# Fitting an antibody to a molybdopterin synthase sulfur carrier

This site posed a problem of mixed chemistry: exposed leucines and phenylalanines lay among charged side chains and loops with open backbone groups. A binder had to cover the greasy surface while satisfying its polar neighbours. The target was the molybdopterin synthase sulfur carrier subunit from Actinomycetes, and the binder was an antibody Fv. All structures and outcomes here were predicted by a model, not measured in an experiment.

Target sequence: MTVQLTIRYFAAARAAAGTDEQIIAVEPGTTIAALVDRLGADKPELAKVLQRCSFLLDGVATRDRDTLLDGAGSVDVLPPFAGG

Starting design: VH: QVQLVESGGGVVRPGRSLRLSCAASGFTSSSYAMNWVRQAPGKGLEWVAYISNKGGRKYYRDSVKGRFTISRDDSKNTLYLQMNSLRTEDTAVYYCARYQLDSDSDDDGIIFRQVWGLGTTVTVSS VL: DIVMTQSPLSLSVTPGEPASISCRSSQSLLYGNISSRLDWYLQKPGHSPQLLIYLAFRRASGVPDRFSGSGSGTEYTLKISRVEAEDVGVYYCMQTDDYKTTFGQGTKLEIK

Computed backbone of the complex, before any changes:
Amino acid sequence: MTVQLTIRYFAAARAAAGTDEQIIAVEPGTTIAALVDRLGADKPELAKVLQRCSFLLDGVATRDRDTLLDGAGSVDVLPPFAGG
Amino acid sequence: QVQLVESGGGVVRPGRSLRLSCAASGFTSSSYAMNWVRQAPGKGLEWVAYISNKGGRKYYRDSVKGRFTISRDDSKNTLYLQMNSLRTEDTAVYYCARYQLDSDSDDDGIIFRQVWGLGTTVTVSS
Amino acid sequence: DIVMTQSPLSLSVTPGEPASISCRSSQSLLYGNISSRLDWYLQKPGHSPQLLIYLAFRRASGVPDRFSGSGSGTEYTLKISRVEAEDVGVYYCMQTDDYKTTFGQGTKLEIK
Repeated sequence: MTVQLTIRYFAAARAAAGTDEQIIAVEPGTTIAALVDRLGADKPELAKVLQRCSFLLDGVATRDRDTLLDGAGSVDVLPPFAGG
Repeated sequence: QVQLVESGGGVVRPGRSLRLSCAASGFTSSSYAMNWVRQAPGKGLEWVAYISNKGGRKYYRDSVKGRFTISRDDSKNTLYLQMNSLRTEDTAVYYCARYQLDSDSDDDGIIFRQVWGLGTTVTVSS
Repeated sequence: DIVMTQSPLSLSVTPGEPASISCRSSQSLLYGNISSRLDWYLQKPGHSPQLLIYLAFRRASGVPDRFSGSGSGTEYTLKISRVEAEDVGVYYCMQTDDYKTTFGQGTKLEIK
């Protein structure tokens, strides 16, 4: 059974994705790492940016890319940003 | 301009219930995580409850678990806190807060902060 | 829970002098080895908390440049280069690294 997940892109990730957001169906047991591979599969510039990104699952920071997406409604893609 | 306005506070006896509302306006993005934070008279700030951007995840501080319920109605841009079995230690000003996560205008950075409401006062006393 | 510890808890400053407030977290707030999920708020007497600094060092809109934030990992500092009378109030650090937002105890700033 697949789950609908909203991906929201910010800053350089938004530019590389070419969109602010997309909706994607994911299988149970999908990790952030697997999601990253899927999002970058057809977009080399996005794949490059995603290597340096951090992720929020439903607004909560996740530090481990082996984290499962189960139960999440959204993922926010946050690239590193220039110092303040 | 973004704005959050709480309502529903009042004076009640212990054991009674109140329902707080938080009306959101001026936000350009549809759905973000929201919180309730409270401040007892003369005390610091204390997190109460969290609801995710689509309502699938809800978390509560231990002292209110089982008594308080956070909910949201995105069609009305409104956050709620149902407070049952109120105790004197629940006396506080209650603020709603909403996460704001946006790209900076130049795509160089991000805005990640909370927008706070004005607060509504709940007094629980005999 | 992520415990936030502020120091000092009270600060009395002559107008025009600098002030510095420290905040320490029980675990690193550094995210992606770059961003720190730490905010600073000022609560003026009789008002709701107002955001001063987010992501450890970014000033919120309308906040004067005499306010600055620094630090990373577990140690963070809010500095006021020259304290003015309208800066009176209680300052809080807050972490947003977890859904369970936690706050420092507050630092009350007064004018001598």

HC and LC mark the antibody's heavy and light chains, each numbered sequentially rather than by an antibody scheme. Residues with no chain label belong to the target. Each round was built on and compared with the current lead, initially the starting design.

## Round 1: HC 101 and LC 97

HC L101->V with LC D97->S was predicted to weaken binding. HC L101 had rested against target F10, D76 and L78, while LC D97 had formed a salt bridge with R63. The variant could not be placed reliably and was dropped. Valine may have been too short for the hydrophobic patch, but the two effects were not separated.

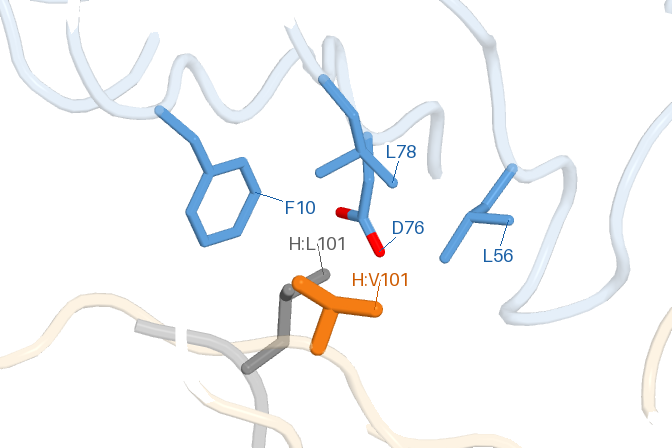
HC L101->V beside target F10, L56, D76 and L78, with the old side chain gray, the new one orange and target residues blue. Dashes in these pictures mark polar contacts in a single prediction; the text goes by what most predictions agree on, which may be fewer bonds.

## Round 2: LC 58

LC R58->N scored below the current lead. The arginine, in CDR-L2, had lain against target F81, and the variant had no dependable binding geometry. Asparagine probably lacked the reach to cover that ring, and arginine stayed.

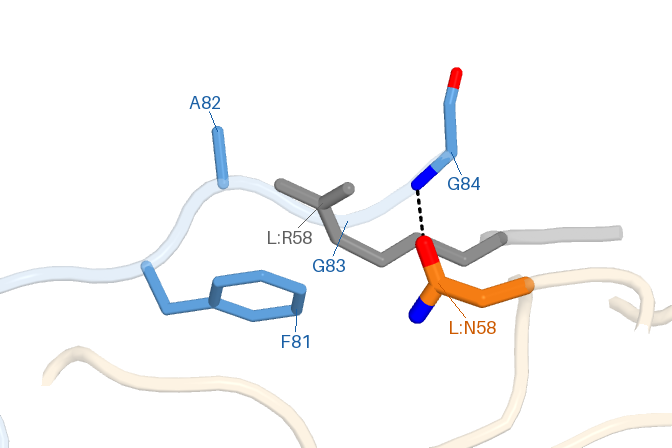
LC R58->N near target F81, A82, G83 and G84.

## Round 3: HC 53 and LC 57

Together, HC N53->S and LC F57->Y were expected to enhance affinity. In CDR-H2, HC 53 exchanged a hydrogen bond to target S74 for one to D58, whose carboxylate suits a hydroxyl donor. LC F57 had covered F81, G83 and G84, whereas tyrosine only grazed the glycines.

Elsewhere, HC A33 met D58, HC R57 met G71, and the HC D106 backbone bonded to R14. Better seating of the heavy chain may explain the gain, though neither mutation was tested alone. Both were carried forward.

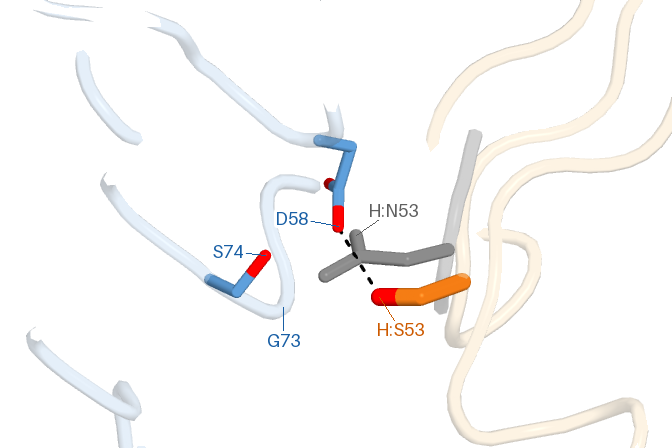
HC N53->S near target D58, G73 and S74, with the old binder laid onto the new pose.

## Round 4: LC 58

The LC R58->I variant was expected to be a weaker binder and was set aside. Arginine only brushed target F81 in the current lead, yet isoleucine left the binding mode uncertain. So faint a contact did not explain the loss.

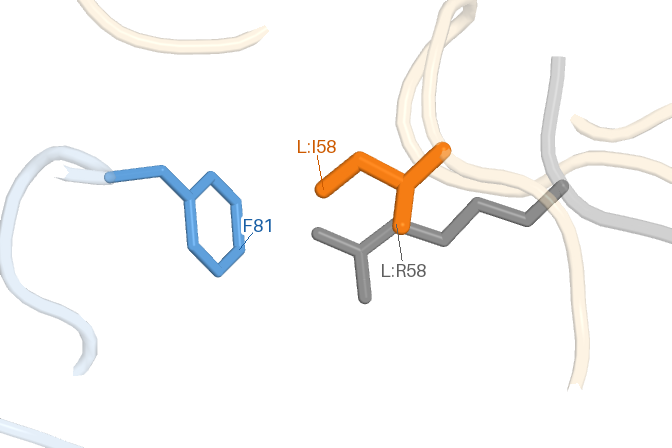
LC R58->I next to target F81.

## Round 5: HC 52, 103 and 108

Combining HC S52->T, HC S103->V and HC D108->Y was expected to reduce affinity. HC S52 had sat against target D58 and bonded to the G71 backbone. In CDR-H3, HC S103 had touched F10 and HC D108 had skimmed A11. Every replacement added bulk, so crowding was plausible, but no trustworthy structure showed it. None was kept.

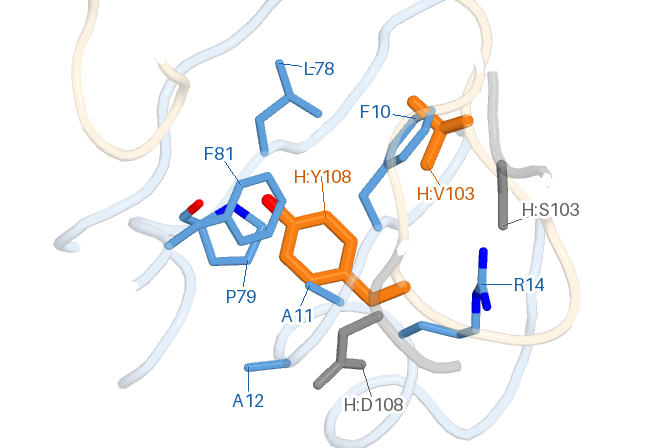
HC D108->Y and HC S103->V near target F10, A11 and R14, with the variant laid onto the earlier design's pose.

## Round 6: HC 57 and 105, LC 99

HC R57->Y, HC S105->Q and LC Y99->V scored far below the current lead and were discarded. HC R57 had donated hydrogen bonds to the target backbone at L68 and D70 and leaned on G71. HC S105 had scarcely reached R14, and LC Y99 had contacted V60. Tyrosine cannot reproduce arginine's spread of donors, a possible cause, although the new contacts were unresolved.

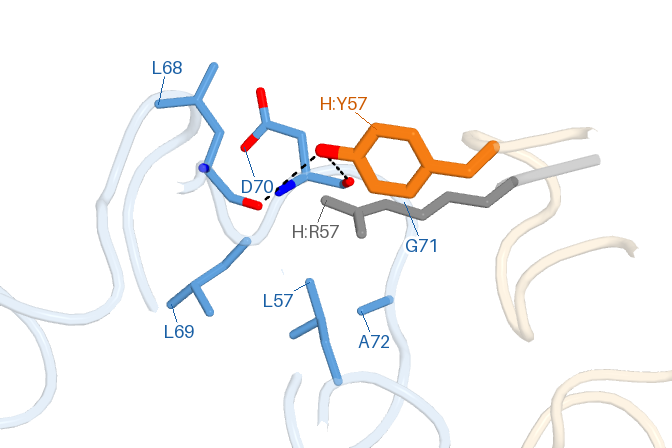
HC R57->Y beside target L68, D70, G71 and A72.

## Round 7: HC 53, LC 31 and 98

A much weaker binder was expected from HC S53->P, LC Y31->M and LC D98->Y. Proline removed the hydroxyl that bonded to target D58, and methionine replaced a ring spanning S54, A61 and R63. LC D98 had made only marginal contact with V60. With no reliable complex to inspect, the damage could not be apportioned, and the current lead stood.

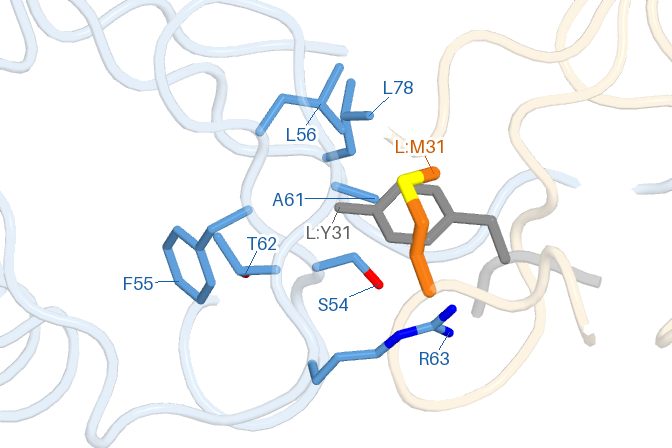
LC Y31->M among target S54, F55, A61, T62 and R63.

## Round 8: LC 99

On its own, LC Y99->F was predicted to weaken binding. Both rings sat against target V60, but HC S52 lost its packing with D58 and HC D102 lost a salt bridge to R8, while the HC S103 backbone gained a bond to R14. The tyrosine hydroxyl may have helped position the heavy chain indirectly. Tyrosine was retained.

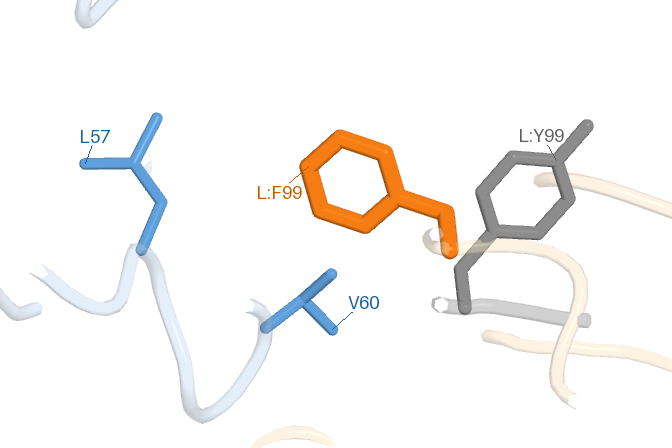
LC Y99->F beside target L57 and V60.

## Round 9: HC 53, 54 and 108

HC S53->T, HC K54->R and HC D108->L scored about level with the current lead. Threonine kept the hydrogen bond to target D58, added another through its backbone, and touched G73 and S74. Arginine preserved lysine's G73 contact, reached Q4 and bonded to T6. HC 108 still only skimmed A11, and HC D106 lost its bond to R14. The added contacts brought no clear benefit, so the set was not adopted.

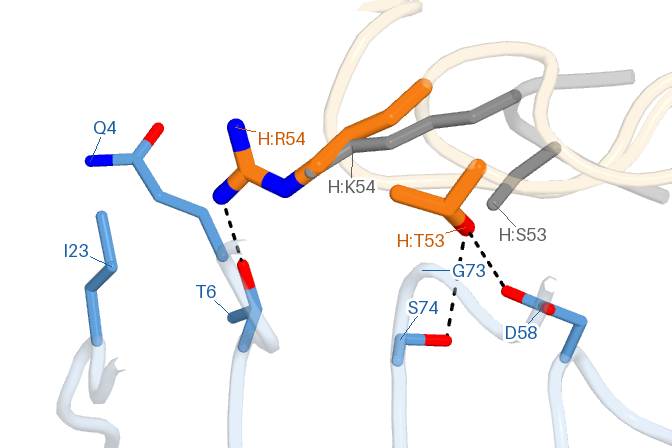
HC S53->T and HC K54->R near target Q4, T6, D58, G73 and S74.

## Round 10: HC 53, LC 34 and 97

HC S53->K, LC I34->V and LC D97->M were expected to reduce affinity sharply. The original residues had supplied, respectively, a hydrogen bond to target D58, packing against P80 and a salt bridge to R63. The variant found no convincing placement and was rejected. Lysine's length might have outweighed its attraction to D58, but its effect was not isolated.

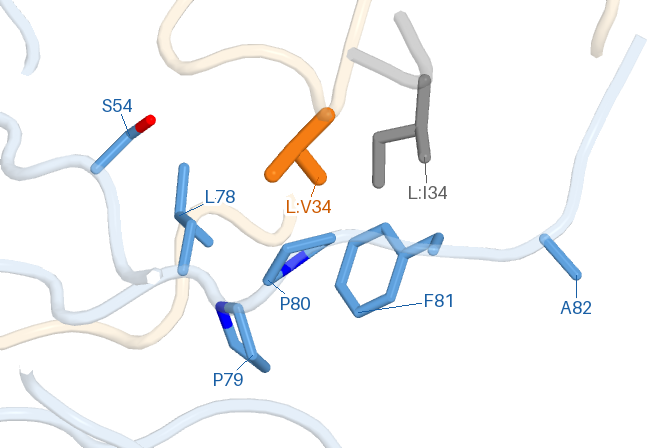
LC I34->V near target P79, P80 and F81, with the variant laid onto the earlier design's pose.

## Round 11: HC 53

With HC S53->Y, the design scored below the current lead. Serine's hydrogen bond to target D58 gave way to an uncertain binding mode. Tyrosine also carries a hydroxyl, but at the end of a large ring, probably too far out for this space. Serine stayed.

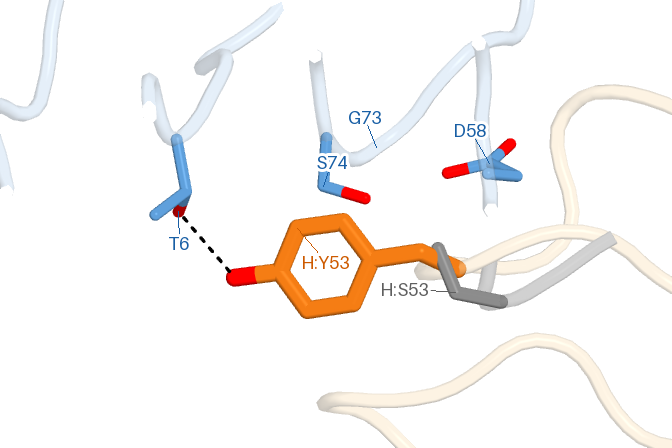
HC S53->Y near target T6, D58, G73 and S74.

## Round 12: HC 107, LC 33 and 35

HC D107->G, LC N33->D and LC S35->N were predicted to strengthen binding. Where LC S35 had hardly reached target F81, asparagine lay against it and hydrogen-bonded to its backbone and to S54. Glycine turned a glancing contact with R14 into a backbone hydrogen bond, while LC 33 remained at the fringe of P80.

LC Y57 also gained contact with A82, although HC S103 left F10 and HC D106 lost its R14 bond. An amide's longer reach and glycine's flexibility could both have helped. All three mutations entered the current lead.

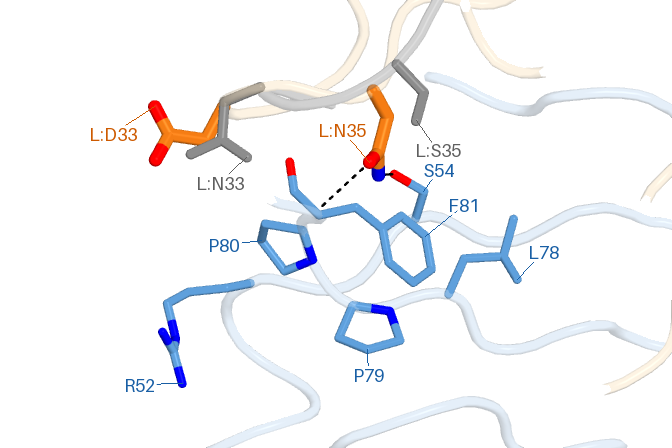
LC S35->N and LC N33->D near target S54, P79, P80 and F81.

## Round 13: LC 37

A stronger binder was expected from LC R37->F. Arginine had contacted target L56, whereas phenylalanine spread across S54, L56, A61 and L78. This largely nonpolar patch probably suited a ring better than a partly buried charge.

Nearby, LC Y31 bonded to the F55 backbone, LC I34 met R52 and LC R58 settled against F81. HC G107 lost its R14 bond and LC Y57 released A82. The mutation was kept.

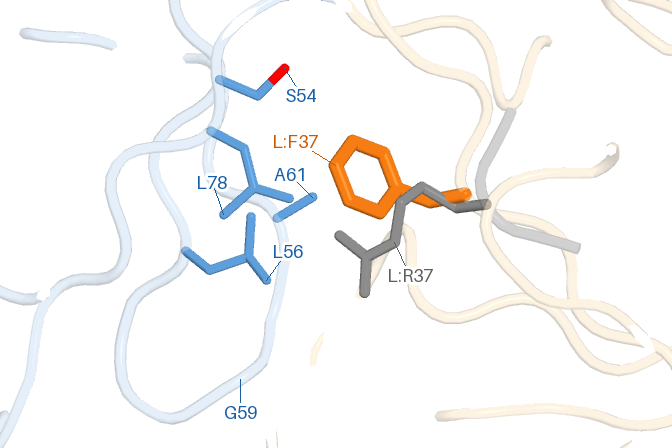
LC R37->F among target S54, L56, A61 and L78.

## Round 14: HC 54, 57 and 102

The combination of HC K54->Q, HC R57->F and HC D102->M scored below the current lead. Glutamine still touched target G73 but lacked lysine's bond to the Q4 backbone. Phenylalanine covered G71 and A72 without replacing arginine's bonds to the L68 and D70 backbone. HC 102 grazed F10 either way. The lost hydrogen bonds were a likely cost, and the set was dropped.

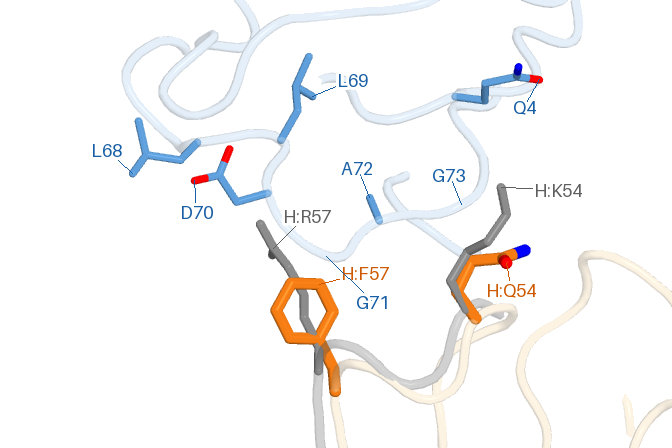
HC R57->F and HC K54->Q near target Q4, L68, D70, G71 and G73.

## Round 15: LC 97

LC D97->L was expected to enhance affinity and was carried forward. In CDR-L3, the salt bridge to target R63 became a packing contact, while LC L30 lost its backbone bond to R63 and LC L55 left F81. Leucine may have suited the aliphatic part of R63, since exposed salt bridges often contribute little, but the contacts alone did not account for the gain.

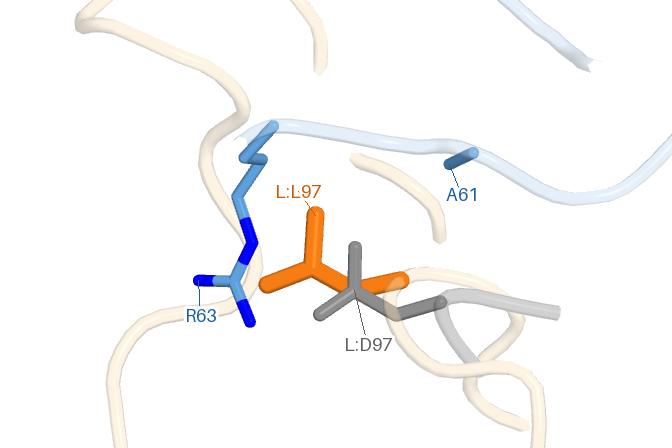
LC D97->L beside target A61 and R63.

## Round 16: LC 34 and 35

Pairing LC I34->G with LC N35->L was predicted to weaken binding. Glycine gave up isoleucine's contacts with target R52 and P80. Leucine merely brushed L78 and F81, where asparagine had bonded to S54 and the P79 and F81 backbone. LC Y31 and LC F37 also lost packing, suggesting that CDR-L1 loosened more than new heavy-chain contacts could offset. Neither mutation was kept.

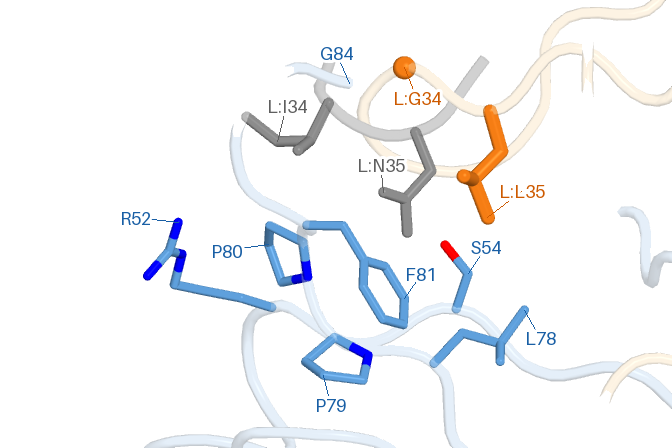
LC N35->L and LC I34->G near target R52, S54, P79, P80 and F81.

## Round 17: LC 35 and 58

LC N35->R plus LC R58->K was expected to reduce affinity. Of asparagine's hydrogen bonds, arginine retained only the one to the target P79 backbone, and lysine did not hold F81. HC S53 and HC K54 gained bonds, but HC I110, LC Y31 and LC F37 lost packing. Either mutation could have disturbed the fit around F81, and the current lead was unchanged.

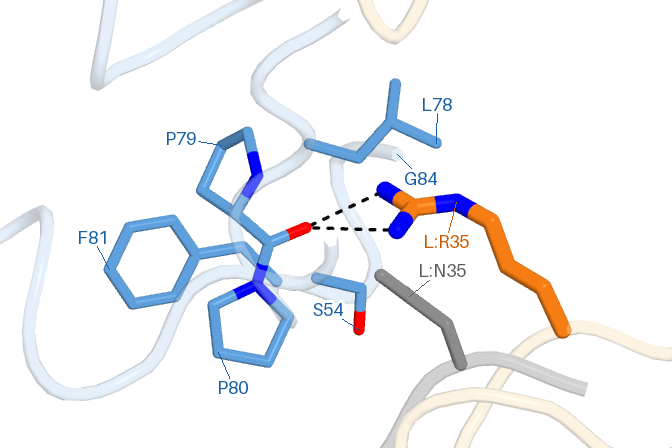
LC N35->R near target S54, P79, P80 and F81.

## The final design

The best design came from round 15 and scored far above the start, with a confidently predicted interface. It carried HC N53->S, HC D107->G, LC N33->D, LC S35->N, LC R37->F, LC F57->Y and LC D97->L.

Final sequence: VH: QVQLVESGGGVVRPGRSLRLSCAASGFTSSSYAMNWVRQAPGKGLEWVAYISSKGGRKYYRDSVKGRFTISRDDSKNTLYLQMNSLRTEDTAVYYCARYQLDSDSDGDGIIFRQVWGLGTTVTVSS VL: DIVMTQSPLSLSVTPGEPASISCRSSQSLLYGDINSFLDWYLQKPGHSPQLLIYLAYRRASGVPDRFSGSGSGTEYTLKISRVEAEDVGVYYCMQTLDYKTTFGQGTKLEIK

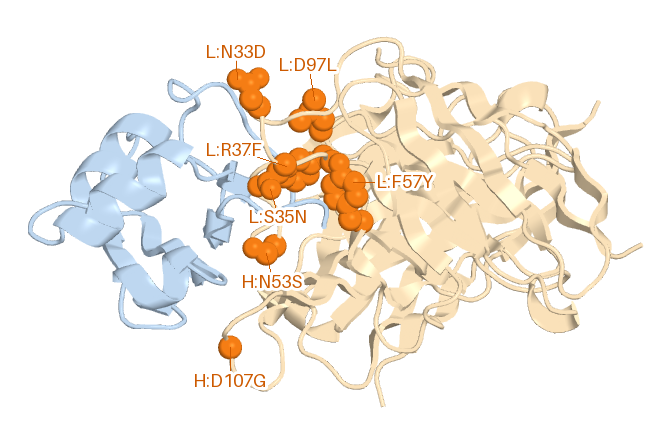
The whole final complex, with the target pale blue, the binder pale orange and side chains that differ from the start as orange spheres.

## What this target wanted

The predictions favored nonpolar cover over the target's exposed strands. HC L101 and HC I110 covered F10 and L78, while aromatic LC Y31 and LC F37 covered the surface around S54, L56 and A61. Phenylalanine at LC 37 and leucine at LC 97, against R63, had the cleanest support because each was introduced alone.

Around that surface, the favored designs offered hydrogen-bonding groups of suitable length: asparagine at LC 35 for S54 and the P79 and F81 backbone, arginine at HC 57 for the L68 and D70 backbone, and serine or perhaps threonine at HC 53 for D58. Glycine at HC 107 met R14 through its backbone. These preferences were inferred from combined mutations. Single mutations supported keeping arginine at LC 58 near F81 and tyrosine at LC 99 against V60.

The predictions disfavored variants with a large residue or proline at HC 53, an aromatic ring at HC 57, a smaller residue at HC 101 or LC 34, or leucine or arginine at LC 35. Of these, only HC S53->Y was tested alone. Overall, they favored adding hydrophobic surface against the target's nonpolar atoms while preserving donors aimed at its exposed backbone.